# Side-chain recognition between a minibinder and hemerythrin

The target is hemerythrin from the Patescibacteria group.

Target sequence: MTFFEWDQSYSVGIKIIDAQHKKLFKLIDDLYVATNNIHGGKAESIENIILDLAAYVEFHFGTEEKYFKEFKYDKTESHTEEHHFYERKIADFKNRYEKGEDVGEEMMLFLKQWLSEHIKIKDKEYSKCFSEHGLV

Starting binder sequence: LHFRVDKSEAREMRGNPDLVLDFLKFNLFKFKEYMREARGGEPRDIKRELRNGLRRVLEEFKGNPEVLEKIRDVVQEILRALQ

Backbone model:
Amino acid sequence: MTFFEWDQSYSVGIKIIDAQHKKLFKLIDDLYVATNNIHGGKAESIENIILDLAAYVEFHFGTEEKYFKEFKYDKTESHTEEHHFYERKIADFKNRYEKGEDVGEEMMLFLKQWLSEHIKIKDKEYSKCFSEHGLV
Amino acid sequence: LHFRVDKSEAREMRGNPDLVLDFLKFNLFKFKEYMREARGGEPRDIKRELRNGLRRVLEEFKGNPEVLEKIRDVVQEILRALQ
Repeated sequence: MTFFEWDQSYSVGIKIIDAQHKKLFKLIDDLYVATNNIHGGKAESIENIILDLAAYVEFHFGTEEKYFKEFKYDKTESHTEEHHFYERKIADFKNRYEKGEDVGEEMMLFLKQWLSEHIKIKDKEYSKCFSEHGLV
Repeated sequence: LHFRVDKSEAREMRGNPDLVLDFLKFNLFKFKEYMREARGGEPRDIKRELRNGLRRVLEEFKGNPEVLEKIRDVVQEILRALQ
């Protein structure tokens, strides 16, 4: 069962970025599986999945922001500000989890909605800039 | 903190060498973040996890020259970080 599945409508036309988006979808789906105990004890711990999600989001944003700087993307500031917002939300989920709060369902729903909107609106905006600089 | 991949991810990685590269880059990224946050803590366990993750990738893809060529530089970076 797949809670959040990447399809071609999410493509930004850039292979490494699409691959990183697919990995984020997989990690959110792993959180769904773990939160709902779907595989009966074979699921990765929710803590490890939250840590990996937080780390991969930072890694992914770092990849995009590196190219923003290299290509002098004109909407770098507004795009990076949105990245900071979501990093703070994920850090907040992580902190609440460490304090014993059950955050799995809220976190997976937030990330699904956020990632869908961010990719389809903000990330597609940079597609022309990146492709014009030769990133495929 | 760990450096594993499940079977469905491994299948996708076999079909796309860029995913293998991305996986190793992410492993190195996680390692560097852990080392930066350690305040005199003992990193032996995280070094062992990074080494084991790298070994699993090399074993999985040892018969795939396209993958081995694509990951060469990041493998060297990981080996340097493990010293």

Every structure and effect described here rests on computational prediction, not on measurement.

## The aromatic contacts of helix 2 and the charges around helix 1

The first design carries Phe29→Tyr, and predicted binding moves in neither direction. In helix 2 of the binder, Phe29 rests against the target's Glu58 and Phe59. Tyrosine keeps the contact with Phe59 and forms a hydrogen bond to Glu58. Elsewhere, binder His2 loses its hydrogen bond to target Glu44, while binder Glu33 is no longer close to the like charge of Glu58. These small changes may cancel, and the starting sequence remains the best design so far.

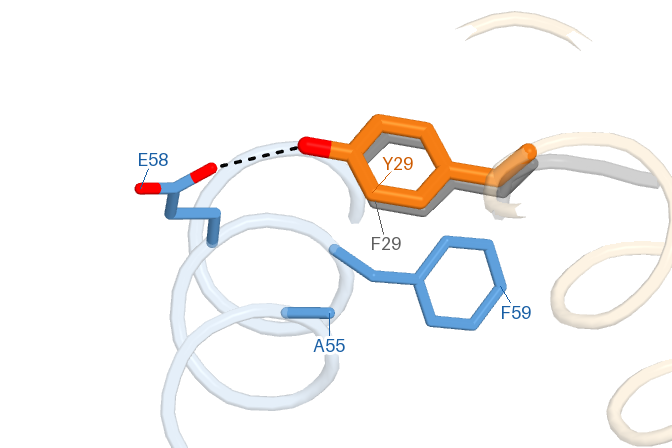
Phe29→Tyr beside target Ala55, Glu58 and Phe59, with the old side chain in gray, the new one in orange and the target's residues in blue. The close-ups each come from a single predicted structure, whose polar contacts are dashed; the description keeps to bonds found in a majority of the models.

In the next design, Glu9→Leu sharply lowers predicted binding. Glu9, in helix 1 of the binder, forms a salt bridge with target Lys23. Leucine has no charge with which to replace it, which is a plausible cause of the loss, although the mutant cannot be placed reliably on the target.

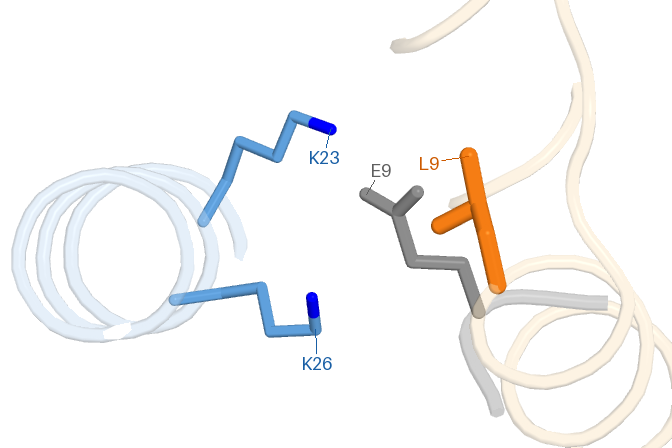
Glu9→Leu laid onto the earlier design's pose, near target Lys23 and Lys26.

The outcome of Glu9→Asp is no real change in modelled binding. Aspartate is one methylene shorter than glutamate but still reaches target Lys23 to form the salt bridge. Set beside the leucine result, this suggests that the negative charge matters more than the exact length of the side chain. The binder keeps Glu9.

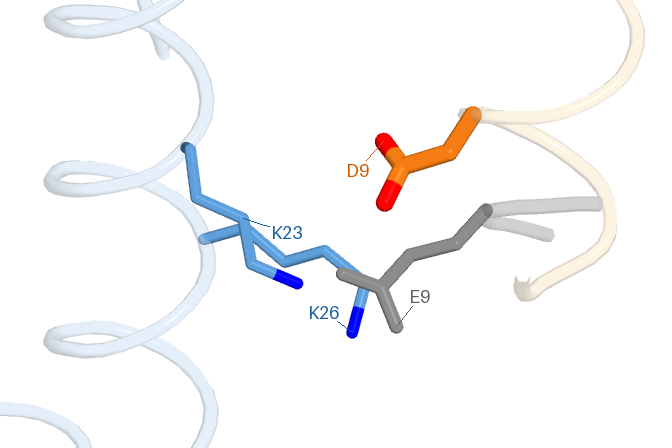
Glu9→Asp with target Lys23 and Lys26.

As far as predicted binding goes, Phe26→Met + Lys30→His is highly detrimental. Both positions lie in binder helix 2, where Phe26 sits against the target's Ala55, Tyr56 and Phe59, and Lys30 pairs with its Asp52. The mutations replace a flat ring with a flexible chain and a positive charge with a mostly neutral group. No dependable binding arrangement emerges, and the loss cannot be assigned to either mutation alone.

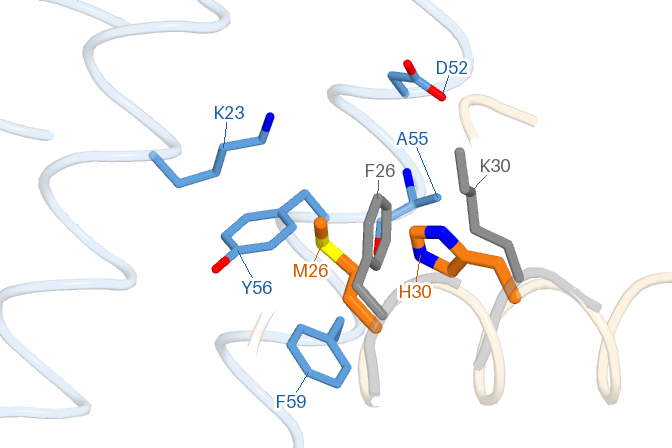
Phe26→Met + Lys30→His laid onto the earlier design's pose, with target Lys23, Asp52, Ala55, Tyr56 and Phe59.

Once Phe26→Asp is introduced, the binder is expected to hold the target far more loosely. Its position becomes uncertain, so only the old contacts offer an explanation. A small carboxylate probably cannot cover the nonpolar patch of target Ala55, Tyr56 and Phe59, and burying its charge near target Asp52 would be costly.

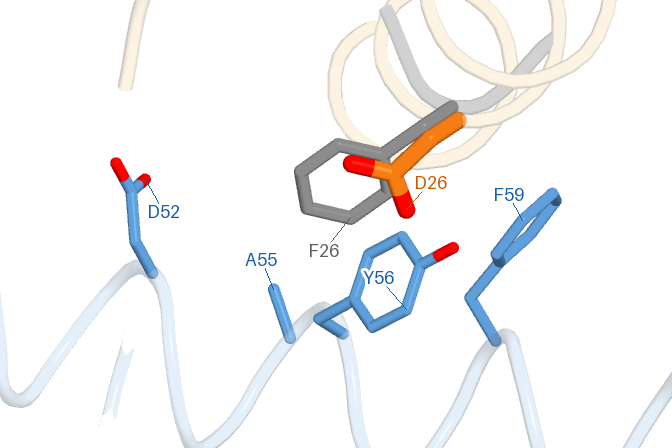
Phe26→Asp superimposed on the earlier design's pose, facing target Asp52, Ala55, Tyr56 and Phe59.

For Asp6→Trp, the direction of predicted binding is steeply downward. Asp6, in the binder loop before helix 1, forms a salt bridge with target Lys26, though it also lies near the like charge of target Asp30. Tryptophan removes the charge and adds considerable bulk, and the model finds no convincing placement for the binder. The salt bridge may be worth more than any relief from repulsion.

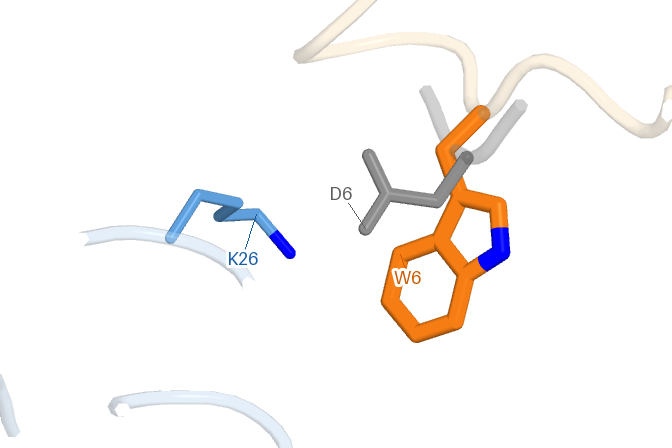
Asp6→Trp laid onto the earlier design's pose, next to target Lys26.

## Helix 2 against the target's Tyr56 and Phe59

Here Phe26→Tyr, still made on the starting sequence, raises predicted binding. The new ring stays against target Tyr56 and Phe59 but no longer rests on Ala55. Binder Glu12 gains a salt bridge with target Lys22, while hydrogen bonds from binder His2 to target Glu44 and from binder Asp22 to target Tyr56 disappear. An aromatic ring appears to suit the patch, but this mixed exchange of contacts does not clearly explain the gain. The Tyr26 variant becomes the best design so far.

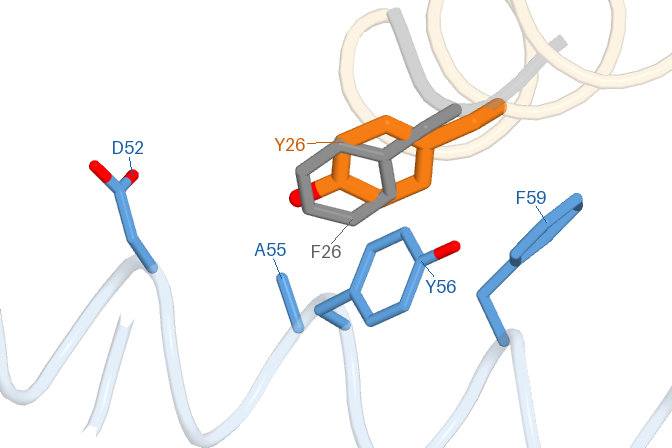
Phe26→Tyr with target Asp52, Ala55, Tyr56 and Phe59.

The outcome of Tyr26→Trp is a further gain in computed binding. The indole spans target Ala55 as well as Tyr56 and Phe59, and its broader face probably covers the patch more completely. Two polar contacts also appear: binder Tyr34 hydrogen-bonds to target Asp52, and binder Glu37 pairs with target Lys94. In addition, binder Lys25 is no longer close to the like charge of target Lys66. Trp26 is carried forward.

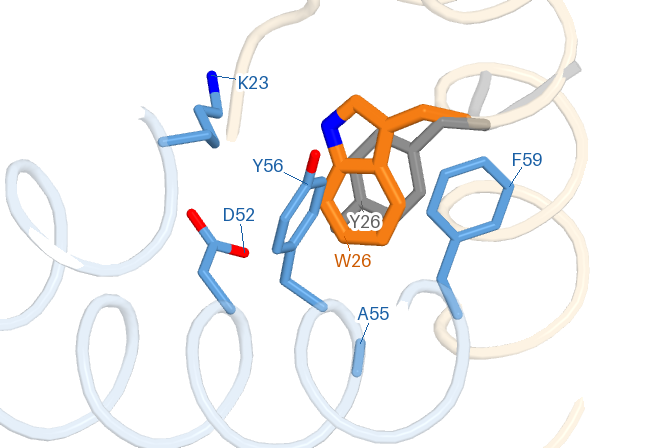
Tyr26→Trp among target Lys23, Asp52, Ala55, Tyr56 and Phe59.

As far as binding the target goes, Trp26→Ile is predicted to be strongly detrimental. The indole that covered target Ala55, Tyr56 and Phe59 gives way to a compact, branched side chain, and no well-defined complex results. Hydrophobicity alone therefore seems insufficient. The residues that work at this position are all aromatic, which points to a need for a flat surface against the target's own rings.

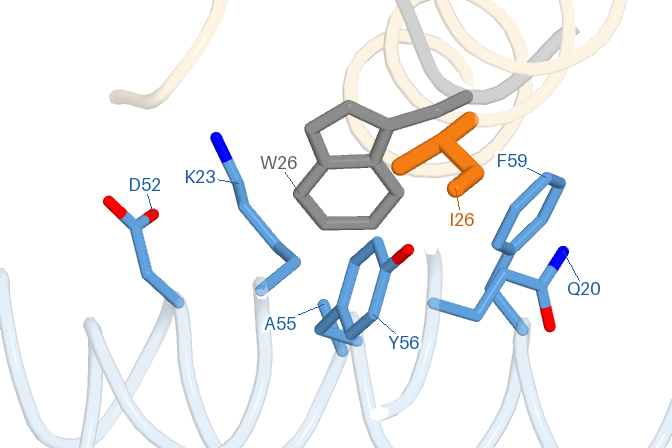
Trp26→Ile laid onto the earlier design's pose, with target residues including Ala55, Tyr56 and Phe59.

With Asp22→Met in place, the binder is predicted to bind much more loosely. Asp22, in binder helix 2, touches target Ile16 and Phe59 and hydrogen-bonds to target Gln20. Methionine loses that bond and lies against target Phe59, Thr63 and Tyr67, with the binder docked differently. The short polar side chain may help to fix the register of the helix, a role that new nonpolar contacts do not fill. Asp22 stays.

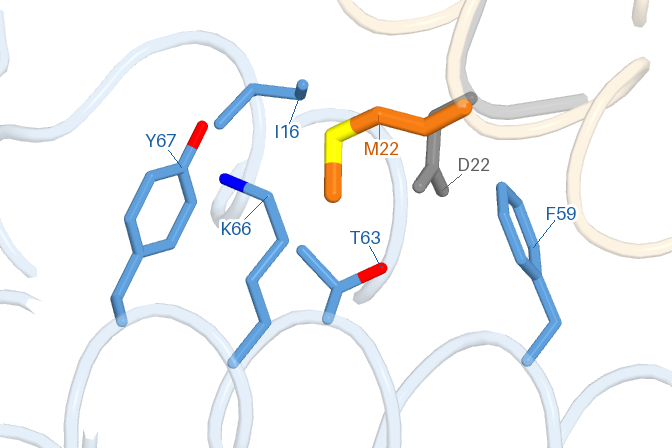
Asp22→Met with the old binder laid onto the new pose, showing target Ile16, Phe59, Thr63, Lys66 and Tyr67.

## The binder's loops and the flanks of helix 2

For His2→Phe + Glu33→Ala, predicted binding moves upward. His2, in the binder's N-terminal loop, only grazes target Glu44, and phenylalanine there makes no lasting contact. Glu33, in binder helix 2, rests on target Ala55 but brings its charge close to target Glu58, whereas alanine is neutral and just brushes Ala55. Binder Arg39 now lies against target Glu47 and forms a salt bridge with it, although binder Lys25 again approaches target Lys66. Relief of the repulsion from Glu58 is a reasonable explanation, but neither mutation is tested alone. Both enter the best design so far.

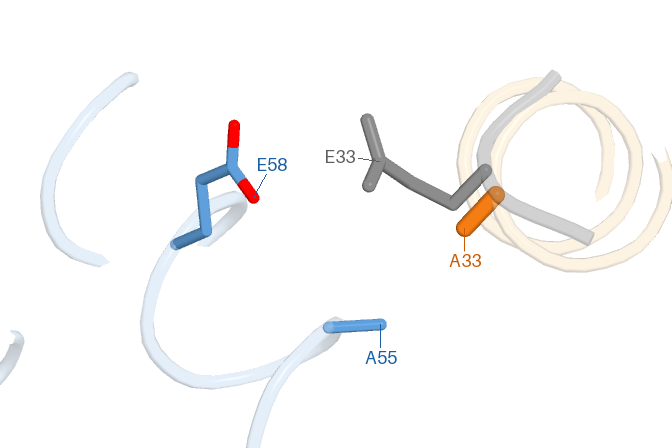
Glu33→Ala beside target Ala55 and Glu58.

Here Phe2→His + Phe61→Val keeps modelled binding steady. The restored histidine makes only a glancing contact with target Glu44, and position 61, in binder helix 3, has no persistent contact with the target as either residue. Little changes at the interface, and neither mutation is kept.

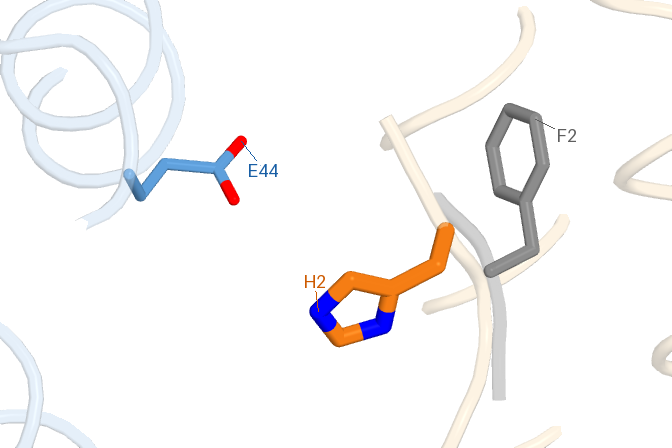
Phe2→His near target Glu44.

The outcome of Asp6→Leu is a large loss of predicted binding. Leucine still lies against target Lys26 but cannot form the salt bridge that aspartate makes. Binder Asp22 also loses its contact with target Ile16, and binder Arg39 loses a salt bridge with target Glu98. Because both leucine and tryptophan fare badly in this loop position, the missing charge is a likelier cause than bulk alone.

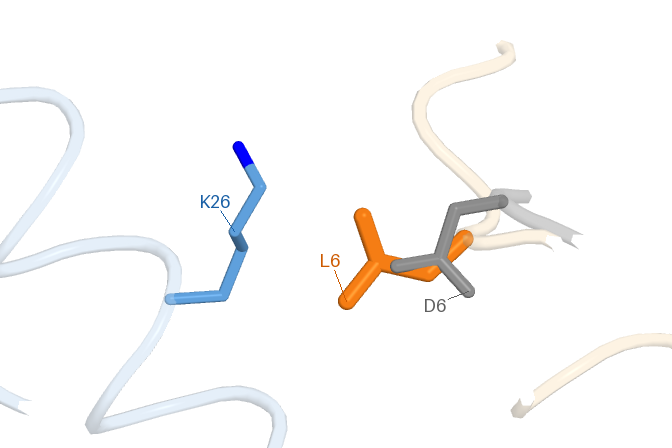
Asp6→Leu next to target Lys26.

In terms of expected binding, Asp22→Ser + Lys25→Ile is detrimental. In binder helix 2, serine preserves the contact with target Ile16 and the hydrogen bond to Gln20, but no longer reaches Phe59. Isoleucine rests on target Phe59 as Lys25 does, and removes the positive charge near target Lys66. Keeping the hydrogen bond and easing a repulsion are apparently not enough, though the effects of the two mutations cannot be separated. The binder retains Asp22 and Lys25.

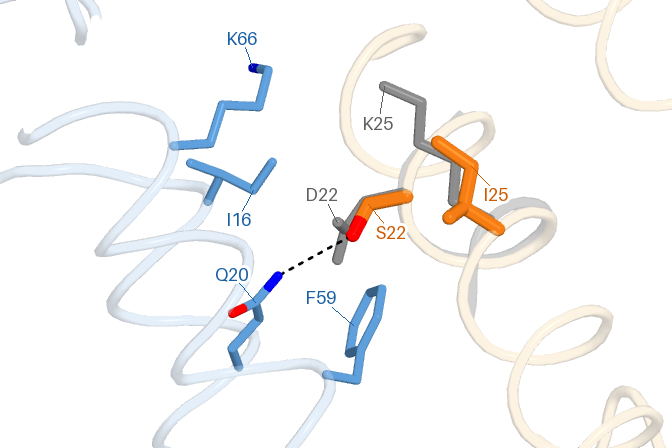
Asp22→Ser + Lys25→Ile with target Ile16, Gln20, Phe59 and Lys66.

Once Arg4→Glu + Ala33→Phe is introduced, the binder is predicted to bind about as before. Position 4, in the binder's N-terminal loop, hardly reaches target Lys23 with either charge. Where Ala33 only brushes target Ala55, phenylalanine lies against Leu51, Ala54 and Ala55. Binder Arg36 gains a salt bridge with target Glu58 and binder Lys25 is no longer near target Lys66, but binder Arg39 loses its packing against target Glu47. The contacts look richer overall and do not explain the unchanged result. The pair is not carried forward.

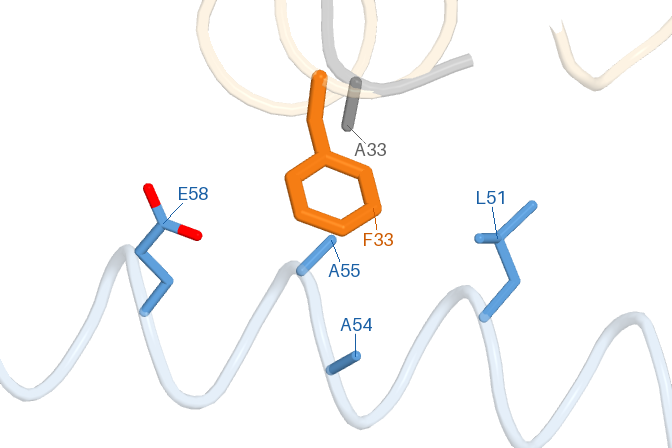
Ala33→Phe with target Leu51, Ala54, Ala55 and Glu58.

For Asn16→Asp, predicted binding shows no clear shift. Asn16, in the loop between binder helices 1 and 2, makes slight contact with target Lys15, and aspartate turns this into a salt bridge. The attraction may do little more than repay the cost of drawing both charges away from water. The best design so far keeps Asn16.

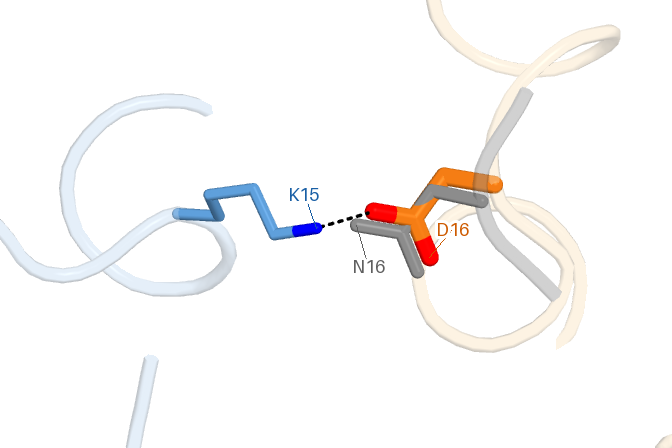
Asn16→Asp beside target Lys15.

Here Phe2→His + Lys7→Met raises predicted binding. Unlike Phe2, binder His2 engages the target, through a backbone hydrogen bond to Asn48. Position 7, in binder helix 1, has no stable target contact before or after. Binder Leu1 settles against target Glu47 and Leu51, and binder Glu9 now lies along target Lys23. In exchange, the salt bridges from binder Glu12 to target Lys22 and from binder Lys30 to target Asp52 are lost, as is the packing of binder Arg39 against Glu47.

A better-seated N-terminus may account for the gain. Phe2→His brings no benefit when paired with Phe61→Val, so Met7 may contribute indirectly, but no design isolates it. Both mutations are kept.

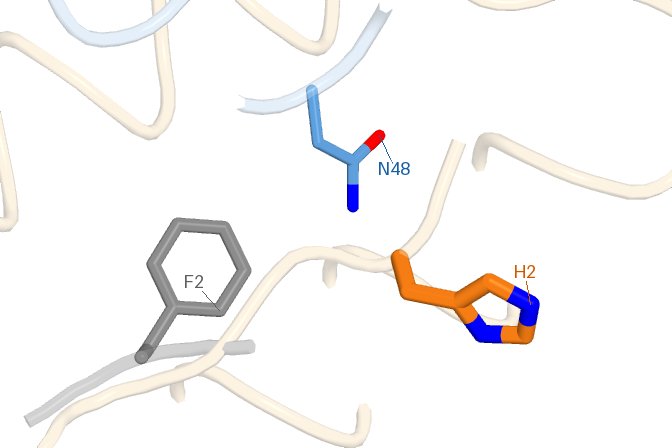
Phe2→His with the old binder laid onto the new pose, near target Asn48.

## The interface as a whole

This last design is the best overall. Its interface is modelled with confidence, and its predicted binding is far better than that of the start. Since position 2 has returned to histidine, it differs from the starting sequence by Lys7→Met + Phe26→Trp + Glu33→Ala.

Final binder sequence: LHFRVDMSEAREMRGNPDLVLDFLKWNLFKFKAYMREARGGEPRDIKRELRNGLRRVLEEFKGNPEVLEKIRDVVQEILRALQ

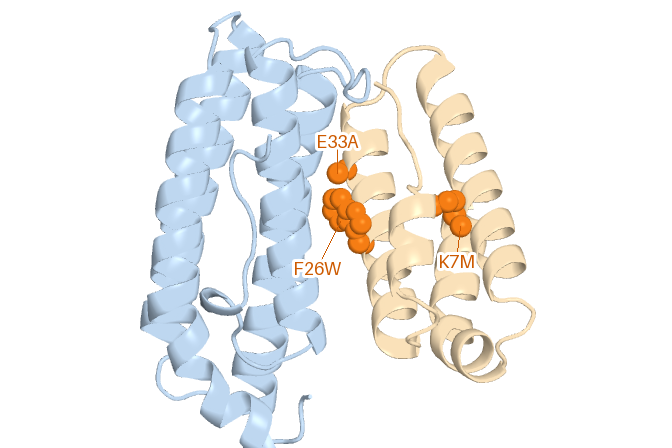
The whole final complex, with the target in pale blue, the binder in pale orange and the side chains that differ from the start as orange spheres.

The predictions favor a binder whose helix 2 presents aromatic rings to the target's Ala55, Tyr56 and Phe59. At binder position 26, tryptophan does best, followed by tyrosine and then phenylalanine, while position 29 accepts phenylalanine or tyrosine. On one side of these rings, the favored binder residues are Asp22, hydrogen-bonded to target Gln20, and Lys25, against target Phe59. On the other, binder Tyr34 and Glu37 meet target Asp52 and Lys94, and the best designs leave position 33 uncharged near target Glu58.

Outside helix 2, the predictions favor glutamate or aspartate at binder position 9, opposite target Lys23, and an N-terminus that lies against target Glu47, Asn48 and Leu51. They also favor keeping binder Asp6, although its salt bridge with target Lys26 is not among the main contacts of the final model. They argue against an aliphatic or acidic residue at binder position 26 and against hydrophobic replacements for the acids at positions 6, 9 and 22. An added salt bridge at position 16 or a larger nonpolar side chain at position 33 is tolerated, but brings no predicted gain in the designs that carry it.